# Sequence changes in a minibinder against a HotDog ACOT-type domain

A tryptophan on a helix marked one end of the binding site on the target, a HotDog ACOT-type domain-containing protein. The site ran along that helix and a neighboring strand.

Target sequence: MPTDTNPAGDIFGGWLVSQMDLAAGTAAAFRAQGRCVTVAIDSFIFHEPVIVGDEVSIYTKIVQTGRSSMVIHVETWRRARNTKDRRKVTQGKFTFVALDENRKPRPLPPEDGFDTVTA

Starting minibinder, 92 residues: DDDDDDDEYVFVQIIIKGPEDVVEENAEEIKERILKEVPELSPGLDIPVIGEGNLVVIAVPVPAKNVDFDRRRFYFERDGVKVLVIIEARKR

In silico complex, binder last:
């Protein structure tokens, strides 16, 4: 059970943004089949605080791709226990660039529809 | 004592890759399968909108002591179409 101590107040903004970046980075790395780097974060808006005890979910979707870049829309939602109602806490856009072994931008692989881990 | 992360939370990431329309049409069944494979994720996990596109990552916090795996993987299949689902604990 979470305690009554409230370190969450100290981690709402910074901690949450880092988690959103990590989730977006996972989506980017999966799409790019390799290492990526965050090169831009568009404005964040915190509509509501994250409340201790609420379940938070972070959703990512790639909304645009370039030759080596991916723009990823990221939303954070919270849900009170025992409800199906969700409320959006924040959103932002993260731009990633796929890197080669020398940390230089590289082209994204094609989207084939069969992007298994063994491929 | 050295298990001071018993009260800590980690993010579990759920990676869902598949055709957007198949994922959206079967979101509840995919959610049920995820909870069957990893019941520790809470019955409250909600995948109501998997977003637009063929790849969604959903990150949820889970008590660290309930996560005894690094990664689990399965395919959800409907009418010959496969949806890859990867569930991984984020330790790095």
């Amino acid at each position: 059970m979470p305690t009554d101590t409230n370190p969450a107040g100290d981690i709402f903004g910074g901690w949450l943004v880092s988690q959103m970046d990590l989730a977006a980075g996972t989506a980017a790395a999966f799409r790019a089949q390799g290492r990526c780097v965050t090169v831009a974060i568009d404005s964040f808006i915190f509509h509501e605080p994250v409340i201790v005890g609420d379940e938070v979910s972070i959703y990512t979707k790639i909304v645009q791709t370039g030759r080596s870049s991916m723009v990823i829309h990221v939303e954070t939602w919270r849900r009170a226990r025992n409800t199906k109602d969700r409320r959006k806490v924040t959103q932002g856009k993260f731009t990633f660039v796929a890197l080669d072994e020398n940390r230089k931008p590289r082209p994204l692989p094609p989207e084939d529809g069969f992007d298994t881990v063994t491929a | 004592d050295d298990d001071d992360d018993d009260d800590e939370y980690v993010f579990v990431q759920i990676i869902i890759k598949g055709p957007e329309d198949v994922v959206e049409e079967n979101a509840e069944e995919i959610k049920e399968r995820i909870l069957k494979e990893v019941p520790e994720l809470s019955p409250g996990l909600d995948i109501p909108v998997i977003g637009e596109g063929n790849l969604v990552v959903i990150a949820v916090p889970v008590p660290a002591k309930n996560v005894d795996f690094d990664r689990r993987r399965f395919y959800f299949e409907r009418d010959g179409v496969k949806v890859l689902v990867i569930i991984e604990a984020r330790k790095r």

All structures and binding effects were computed rather than measured, and may be mistaken.

Initially, the binder's second strand paired with the target's strand through backbone hydrogen bonds, from binder V57 and A59 to target T60 and I58. Binder F11, Q13, I15 and L55 lay along the target helix between W15 and R31. Each trial changed the best binder so far, called the reference.

Trial 1. The variant with L to F at position 55 and E to R at position 88 was predicted to engage the target less strongly than the reference did. Binder L55 had rested against target A27, F30 and R31, whereas binder E88 only grazed target T26. The variant could not be placed reliably, so crowding by the new ring remained only a possibility.

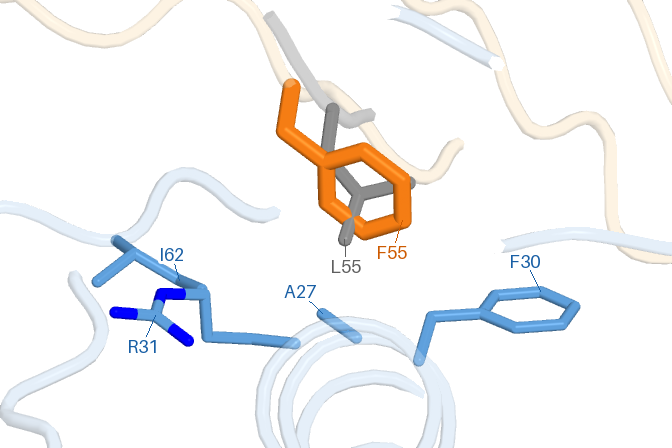
L to F at position 55, with the old side chain in gray, the new in orange, and target A27, F30, R31 and I62 in blue. The close-ups each come from a single predicted structure, whose polar contacts are dashed; the description keeps to bonds found in a majority of the models.

Trial 2. With I to L at position 58 and Y to V at position 75, the modelled interaction was undermined. Binder L58 still met target Y59, and position 75 had no lasting target contact in either form. Binder V57 and A59 lost some packing, suggesting a less snug second strand.

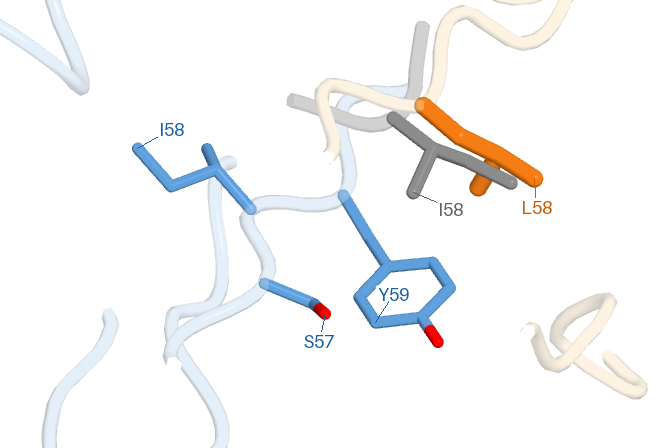
I to L at position 58, beside target S57, I58 and Y59.

Trial 3. The prediction was that F to Q at position 11, D to E at position 46 and V to H at position 56 greatly strengthened binding. This variant became the reference. Binder F11 had packed against target W15, Q19, V56 and I58; in a shifted pose, the glutamine hydrogen-bonded to target Q19 and the helix backbone, while binder Y9 covered target W15. Binder E46 kept the salt bridge to target R86, and binder H56 made no stable contact. Polar pairing with the helix may have helped, although no change was isolated.

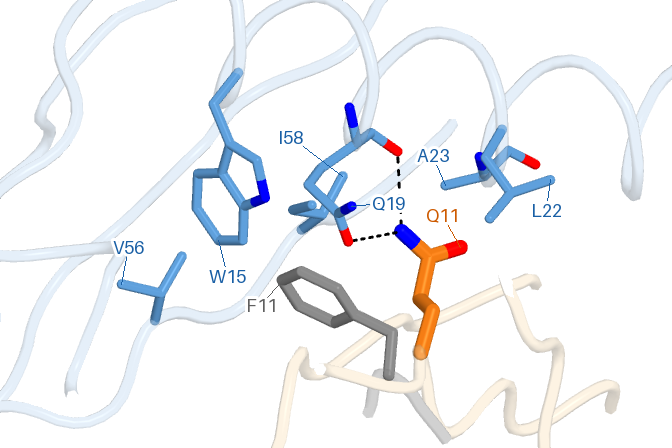
F to Q at position 11, among target W15, Q19, L22 and A23.

Trial 4. The variant with I to V at position 15 and V to E at position 57 was predicted to engage the target far less strongly than the reference. Both positions lost their packing against target T26. Binder E57 kept its backbone pairing, but probably paid a penalty for bringing a charge against nonpolar target A27.

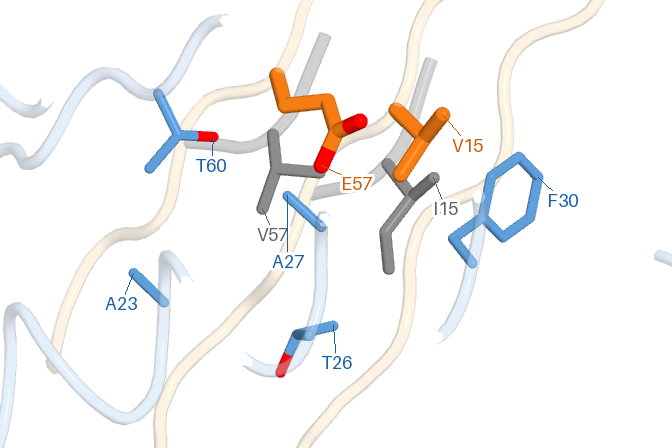
V to E at position 57 and I to V at position 15, near target T26, A27, F30 and T60.

Trial 5. Owing to G to F at position 44, A to L at position 59 and P to I at position 61, the modelled interaction was reinforced, and all three were carried forward. Where glycine had scarcely reached the target, binder F44 lay against target R79, N82, T83 and K84. Binder L59 added packing against target L22, A23 and I58. Binder I61 formed a backbone hydrogen bond with target V56, plausibly because isoleucine has the amide hydrogen that proline lacks.

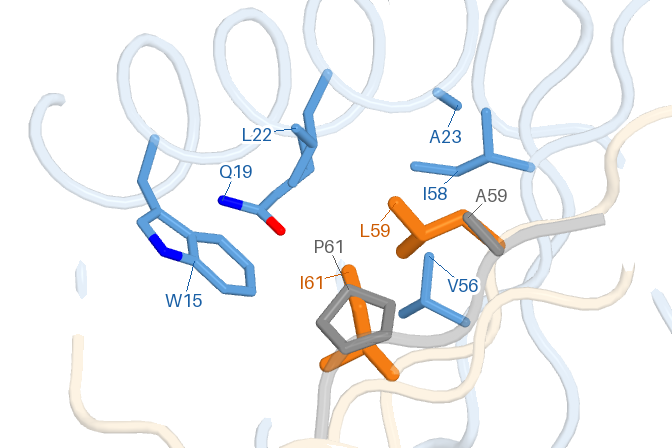
P to I at position 61 and A to L at position 59, facing target W15, L22, V56 and I58.

Trial 6. Together, D to E at position 6, I to S at position 50 and V to I at position 60 were expected to weaken binding. Binder I50 had spanned target Y59, T60, K61 and E75, of which the small, polar serine only brushed K61. Position 60 lost its packing against target E55, and position 6 stayed uninvolved.

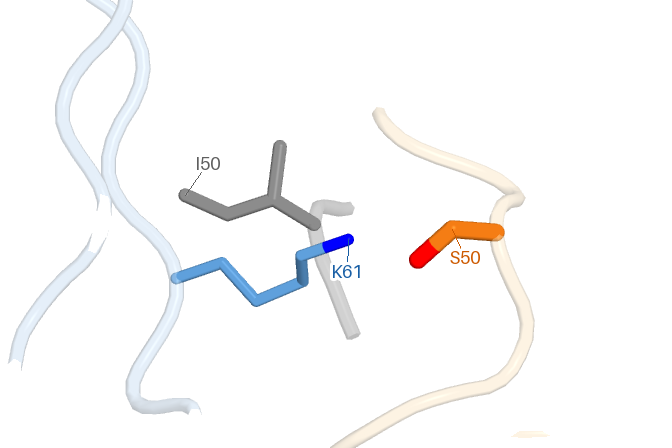
I to S at position 50 near target K61, with the old binder laid onto the new pose.

Trial 7. The variant with only D to E at position 6 and V to I at position 60 also engaged the target less strongly than the reference in the model. The preceding decline therefore did not require the serine. Binder I60 again lacked valine's packing against target E55, suggesting that the larger side chain fitted less well.

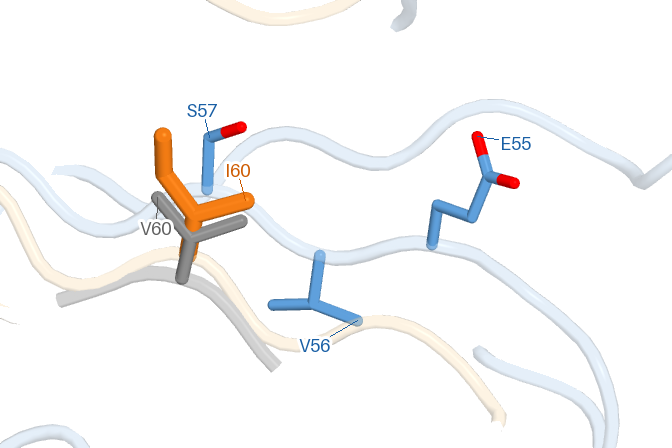
V to I at position 60, beside target E55, V56 and S57.

Trial 8. With Y to M at position 9 and L to W at position 59, the predicted interaction was severely undermined. Position 9 lost target W15, position 59 lost its packing against target L22 and I58, and the pose moved. Tryptophan may have been too bulky for the space between helix and strand, though removing the tyrosine could also have mattered.

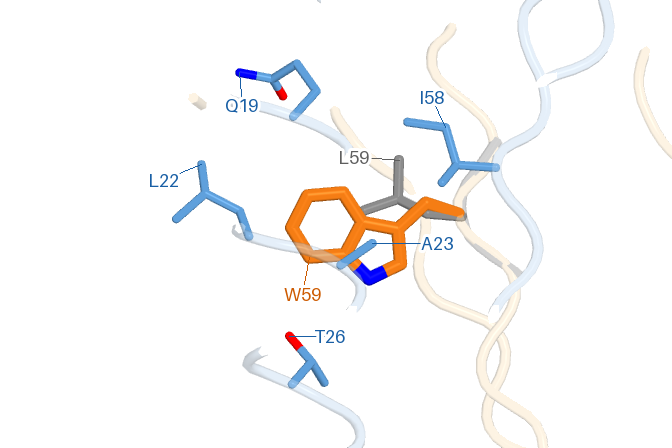
L to W at position 59, among target L22, A23 and I58.

Trial 9. The prediction was that I to V at position 61 and R to Y at position 90 greatly weakened binding. Binder V61 retained the backbone bond and contact with target W15, but no longer packed against target Q19 or V56. Position 90 had little contact before or after, so the shorter valine was a plausible, unproven cause.

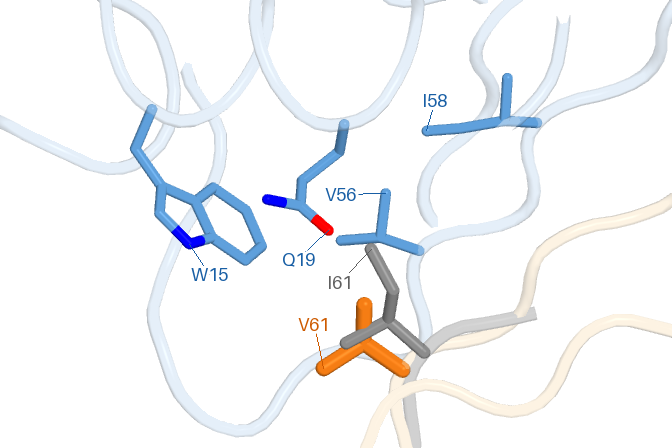
I to V at position 61, facing target W15, Q19 and V56.

Trial 10. The variant with G to Q at position 51, G to K at position 53 and V to W at position 62 was computed to engage the target less strongly than the reference. Binder K53 and W62 gained packing against target I62 and R81, respectively, but binder I50 lost target Y59, T60 and E75. Replacing the flexible glycines may have reshaped that loop.

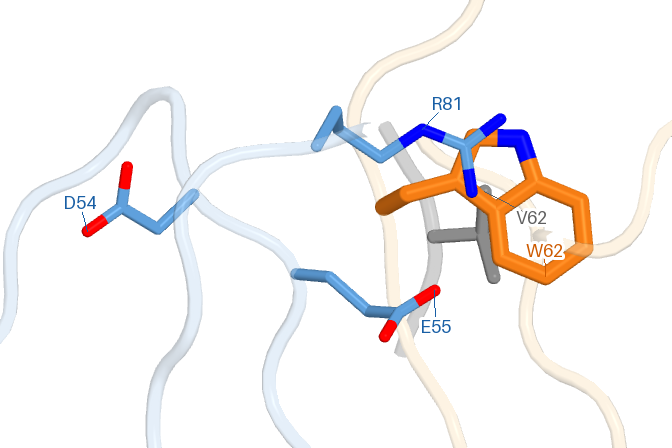
V to W at position 62, near target D54, E55 and R81.

Trial 11. After L to I at position 45, P to N at position 48 and I to V at position 50, the modelled interaction was essentially undisturbed, and the reference was retained. Position 45 remained marginal, binder N48 kept target Y59, and binder V50 still met target Y59 and K61. A smaller hydrophobic residue apparently sufficed at position 50.

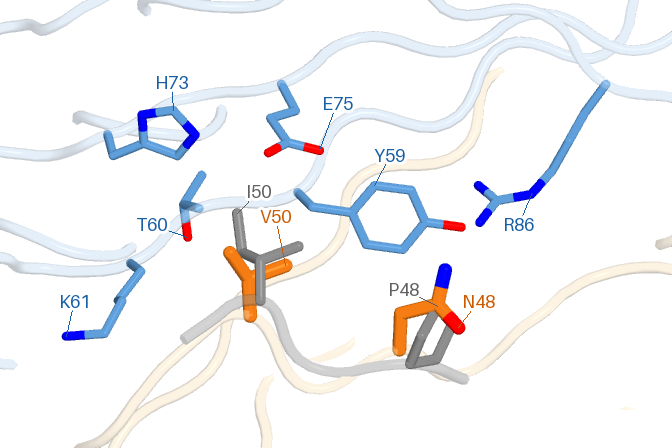
I to V at position 50 and P to N at position 48, near target Y59, T60, K61 and E75.

Trial 12. Together, D to E at position 6 and P to K at position 48 were expected to strengthen binding, and both entered the reference. Binder K48 lay against target Y59 as proline had, and binder E6 had no lasting contact. Binder F44 gained a backbone hydrogen bond to target R86, perhaps through a relaxed loop, but contacts at the changed positions did not explain the gain.

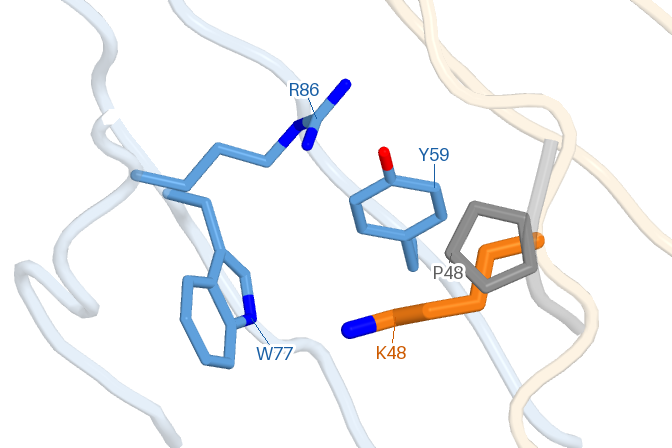
P to K at position 48, beside target Y59, W77 and R86.

Trial 13. The variant with Q to M at position 11, I to W at position 15 and F to Y at position 44 was predicted to engage the target far less strongly than the reference. No reliable pose emerged. Possible causes included losing glutamine's hydrogen bond to target Q19 and crowding target T26 and F30 with tryptophan.

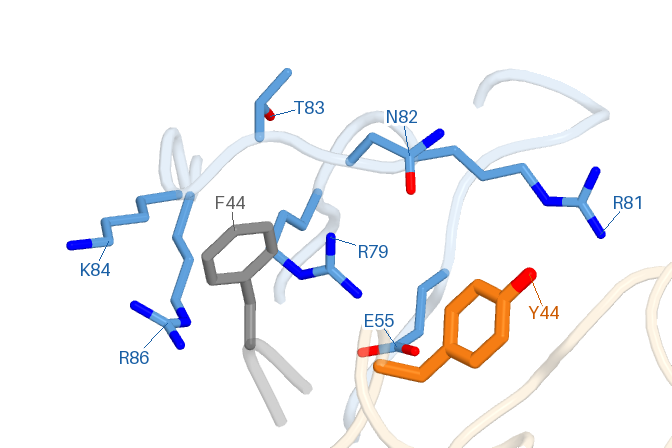
F to Y at position 44, with the variant laid onto the earlier pose near target R79, N82, T83 and K84.

Trial 14. Owing to G to S at position 51 and I to W at position 61, the computed interaction was severely undermined. Binder G51 had only skimmed target K61, whereas binder I61 had nestled among target W15, Q19 and V56. Tryptophan may not have fitted there, but the pose was too uncertain to tell.

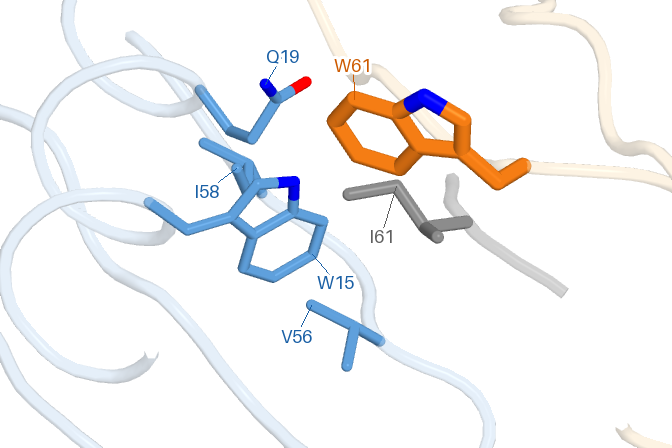
I to W at position 61, with target W15, Q19, V56 and I58.

Trial 15. The prediction was that K to R at position 82 and L to I at position 84 left binding about unchanged, and neither was kept. Binder R82 packed against target F114, which lysine had only grazed, and binder I84 preserved contact with target F30. Conserved charge and hydrophobicity probably explained the tolerance.

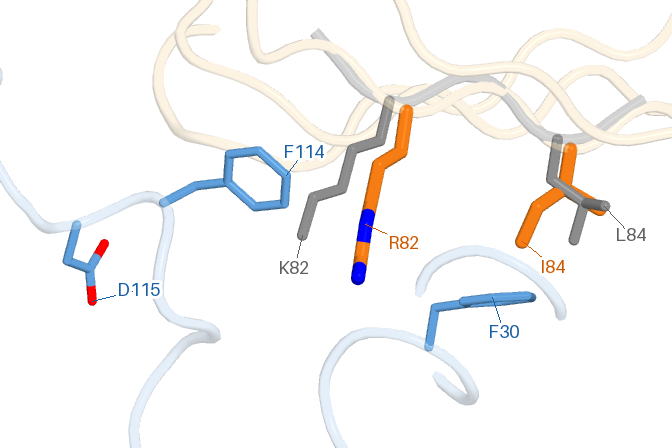
L to I at position 84 and K to R at position 82, near target F30, F114 and D115.

Trial 16. The variant with K to F at position 48, V to P at position 57 and P to F at position 63 engaged the target far less strongly than the reference in the model. Binder P57 lost both helix packing and backbone pairing with target T60, consistent with proline's missing amide hydrogen. In the altered pose, binder F63 reached target W15 and V56, but binder F48 hardly met target Y59.

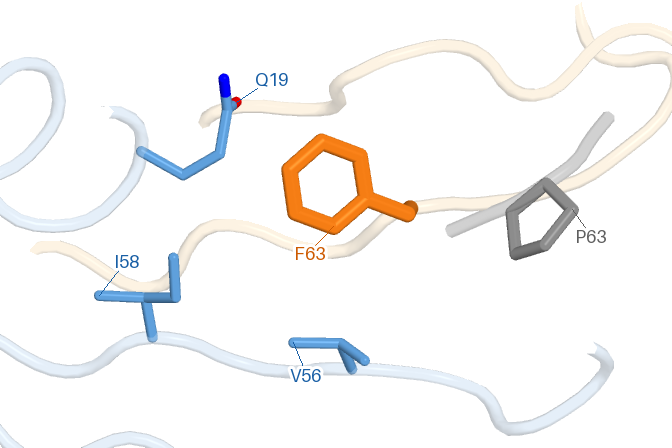
P to F at position 63 near target Q19, V56 and I58, with the old binder laid onto the new pose.

Trial 17. With S to N at position 42, L to E at position 45 and I to W at position 58, the predicted interaction was severely undermined. Binder E45 gained a salt bridge to target R79 but approached the similarly charged target E55, while binder K48 neared target R86. Binder N42 and W58 stayed in contact with the target. Repulsion and reduced contact at binder F44 may have outweighed the new bonds.

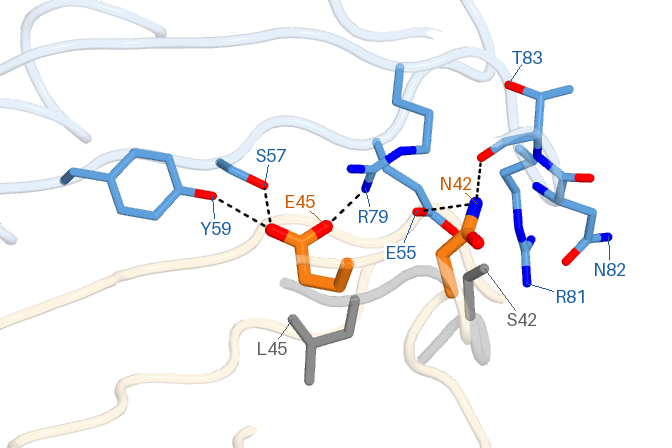
S to N at position 42 and L to E at position 45, near target E55, S57, Y59 and R79.

Trial 18. Together, K to I at position 17, L to E at position 45 and I to L at position 61 were expected to weaken binding greatly. Binder L61 kept isoleucine's partners, binder I17 packed against target F30, and position 45 remained marginal. Although binder R92 lost target W15, the contacts did not explain so large a decline.

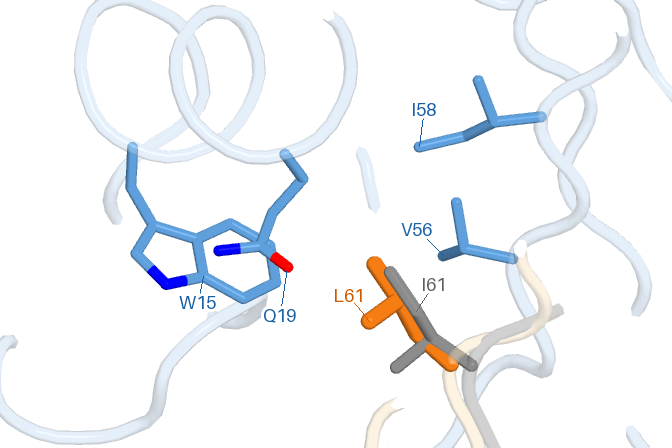
I to L at position 61, facing target W15, Q19 and V56.

Trial 19. The variant with E to R at position 46, I to V at position 58 and V to P at position 62 was predicted to engage the target far less strongly than the reference. Binder R46 replaced a salt bridge with a positive charge near target R79 and R86, probably causing repulsion. The pose shifted, and binder Q11 lost its hydrogen bond to target Q19.

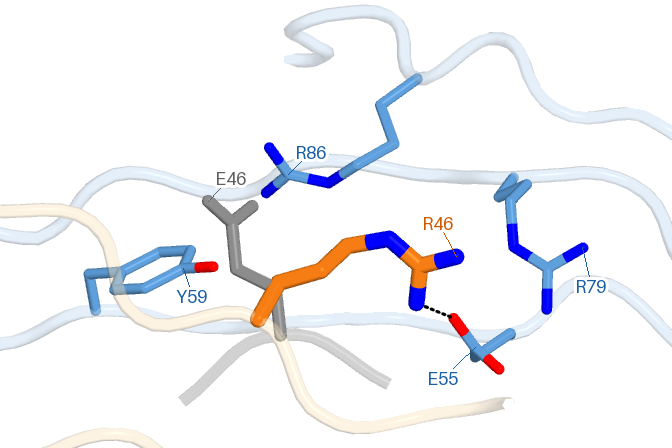
E to R at position 46, near target Y59, R79 and R86.

The best design came from trial 12 and included the changes from trials 3 and 5. It had a confidently modelled interface and was predicted to bind far better than the starting design.

Final sequence: DDDDDEDEYVQVQIIIKGPEDVVEENAEEIKERILKEVPELSPFLEIKVIGEGNLHVILVIVPAKNVDFDRRRFYFERDGVKVLVIIEARKR

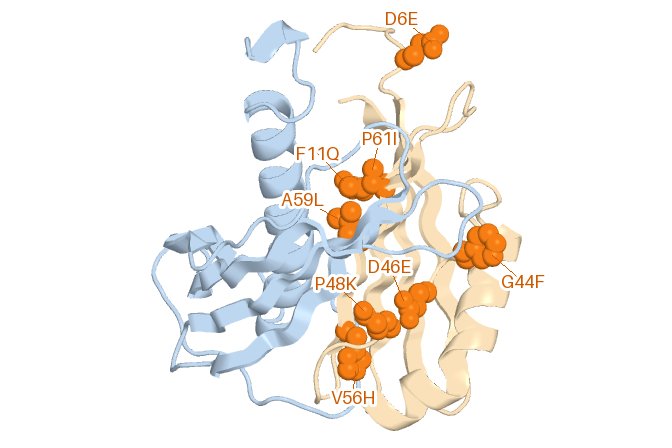
The final complex, with the target in pale blue, the binder in pale orange and side chains differing from the start as orange spheres.

Because changes came in groups, preferences at single positions were inferred. The predictions favored a binder strand whose positions 57, 59 and 61 paired with the backbone of target T60, I58 and V56 while presenting medium-sized aliphatic side chains (V, L and I) to the helix. Along that helix, they favored binder Y9 against target W15, glutamines at positions 11 and 13 bonding to target Q19 and T26, and aliphatic residues at positions 15, 55 and 84 around target F30. The favored binder loop had an aromatic residue at position 44 against target R79 and N82 to K84, an acid at position 46 for target R86, lysine at position 48, and I or V at position 50 against target Y59 and K61.

The predictions disfavored binders carrying glutamate or proline at position 57, tryptophan at position 15 or 59, or replacements for I58, V60 or I61. Variants with an acid at position 45, near target E55, or a positive charge at position 46, near target R79 and R86, were likewise disfavored.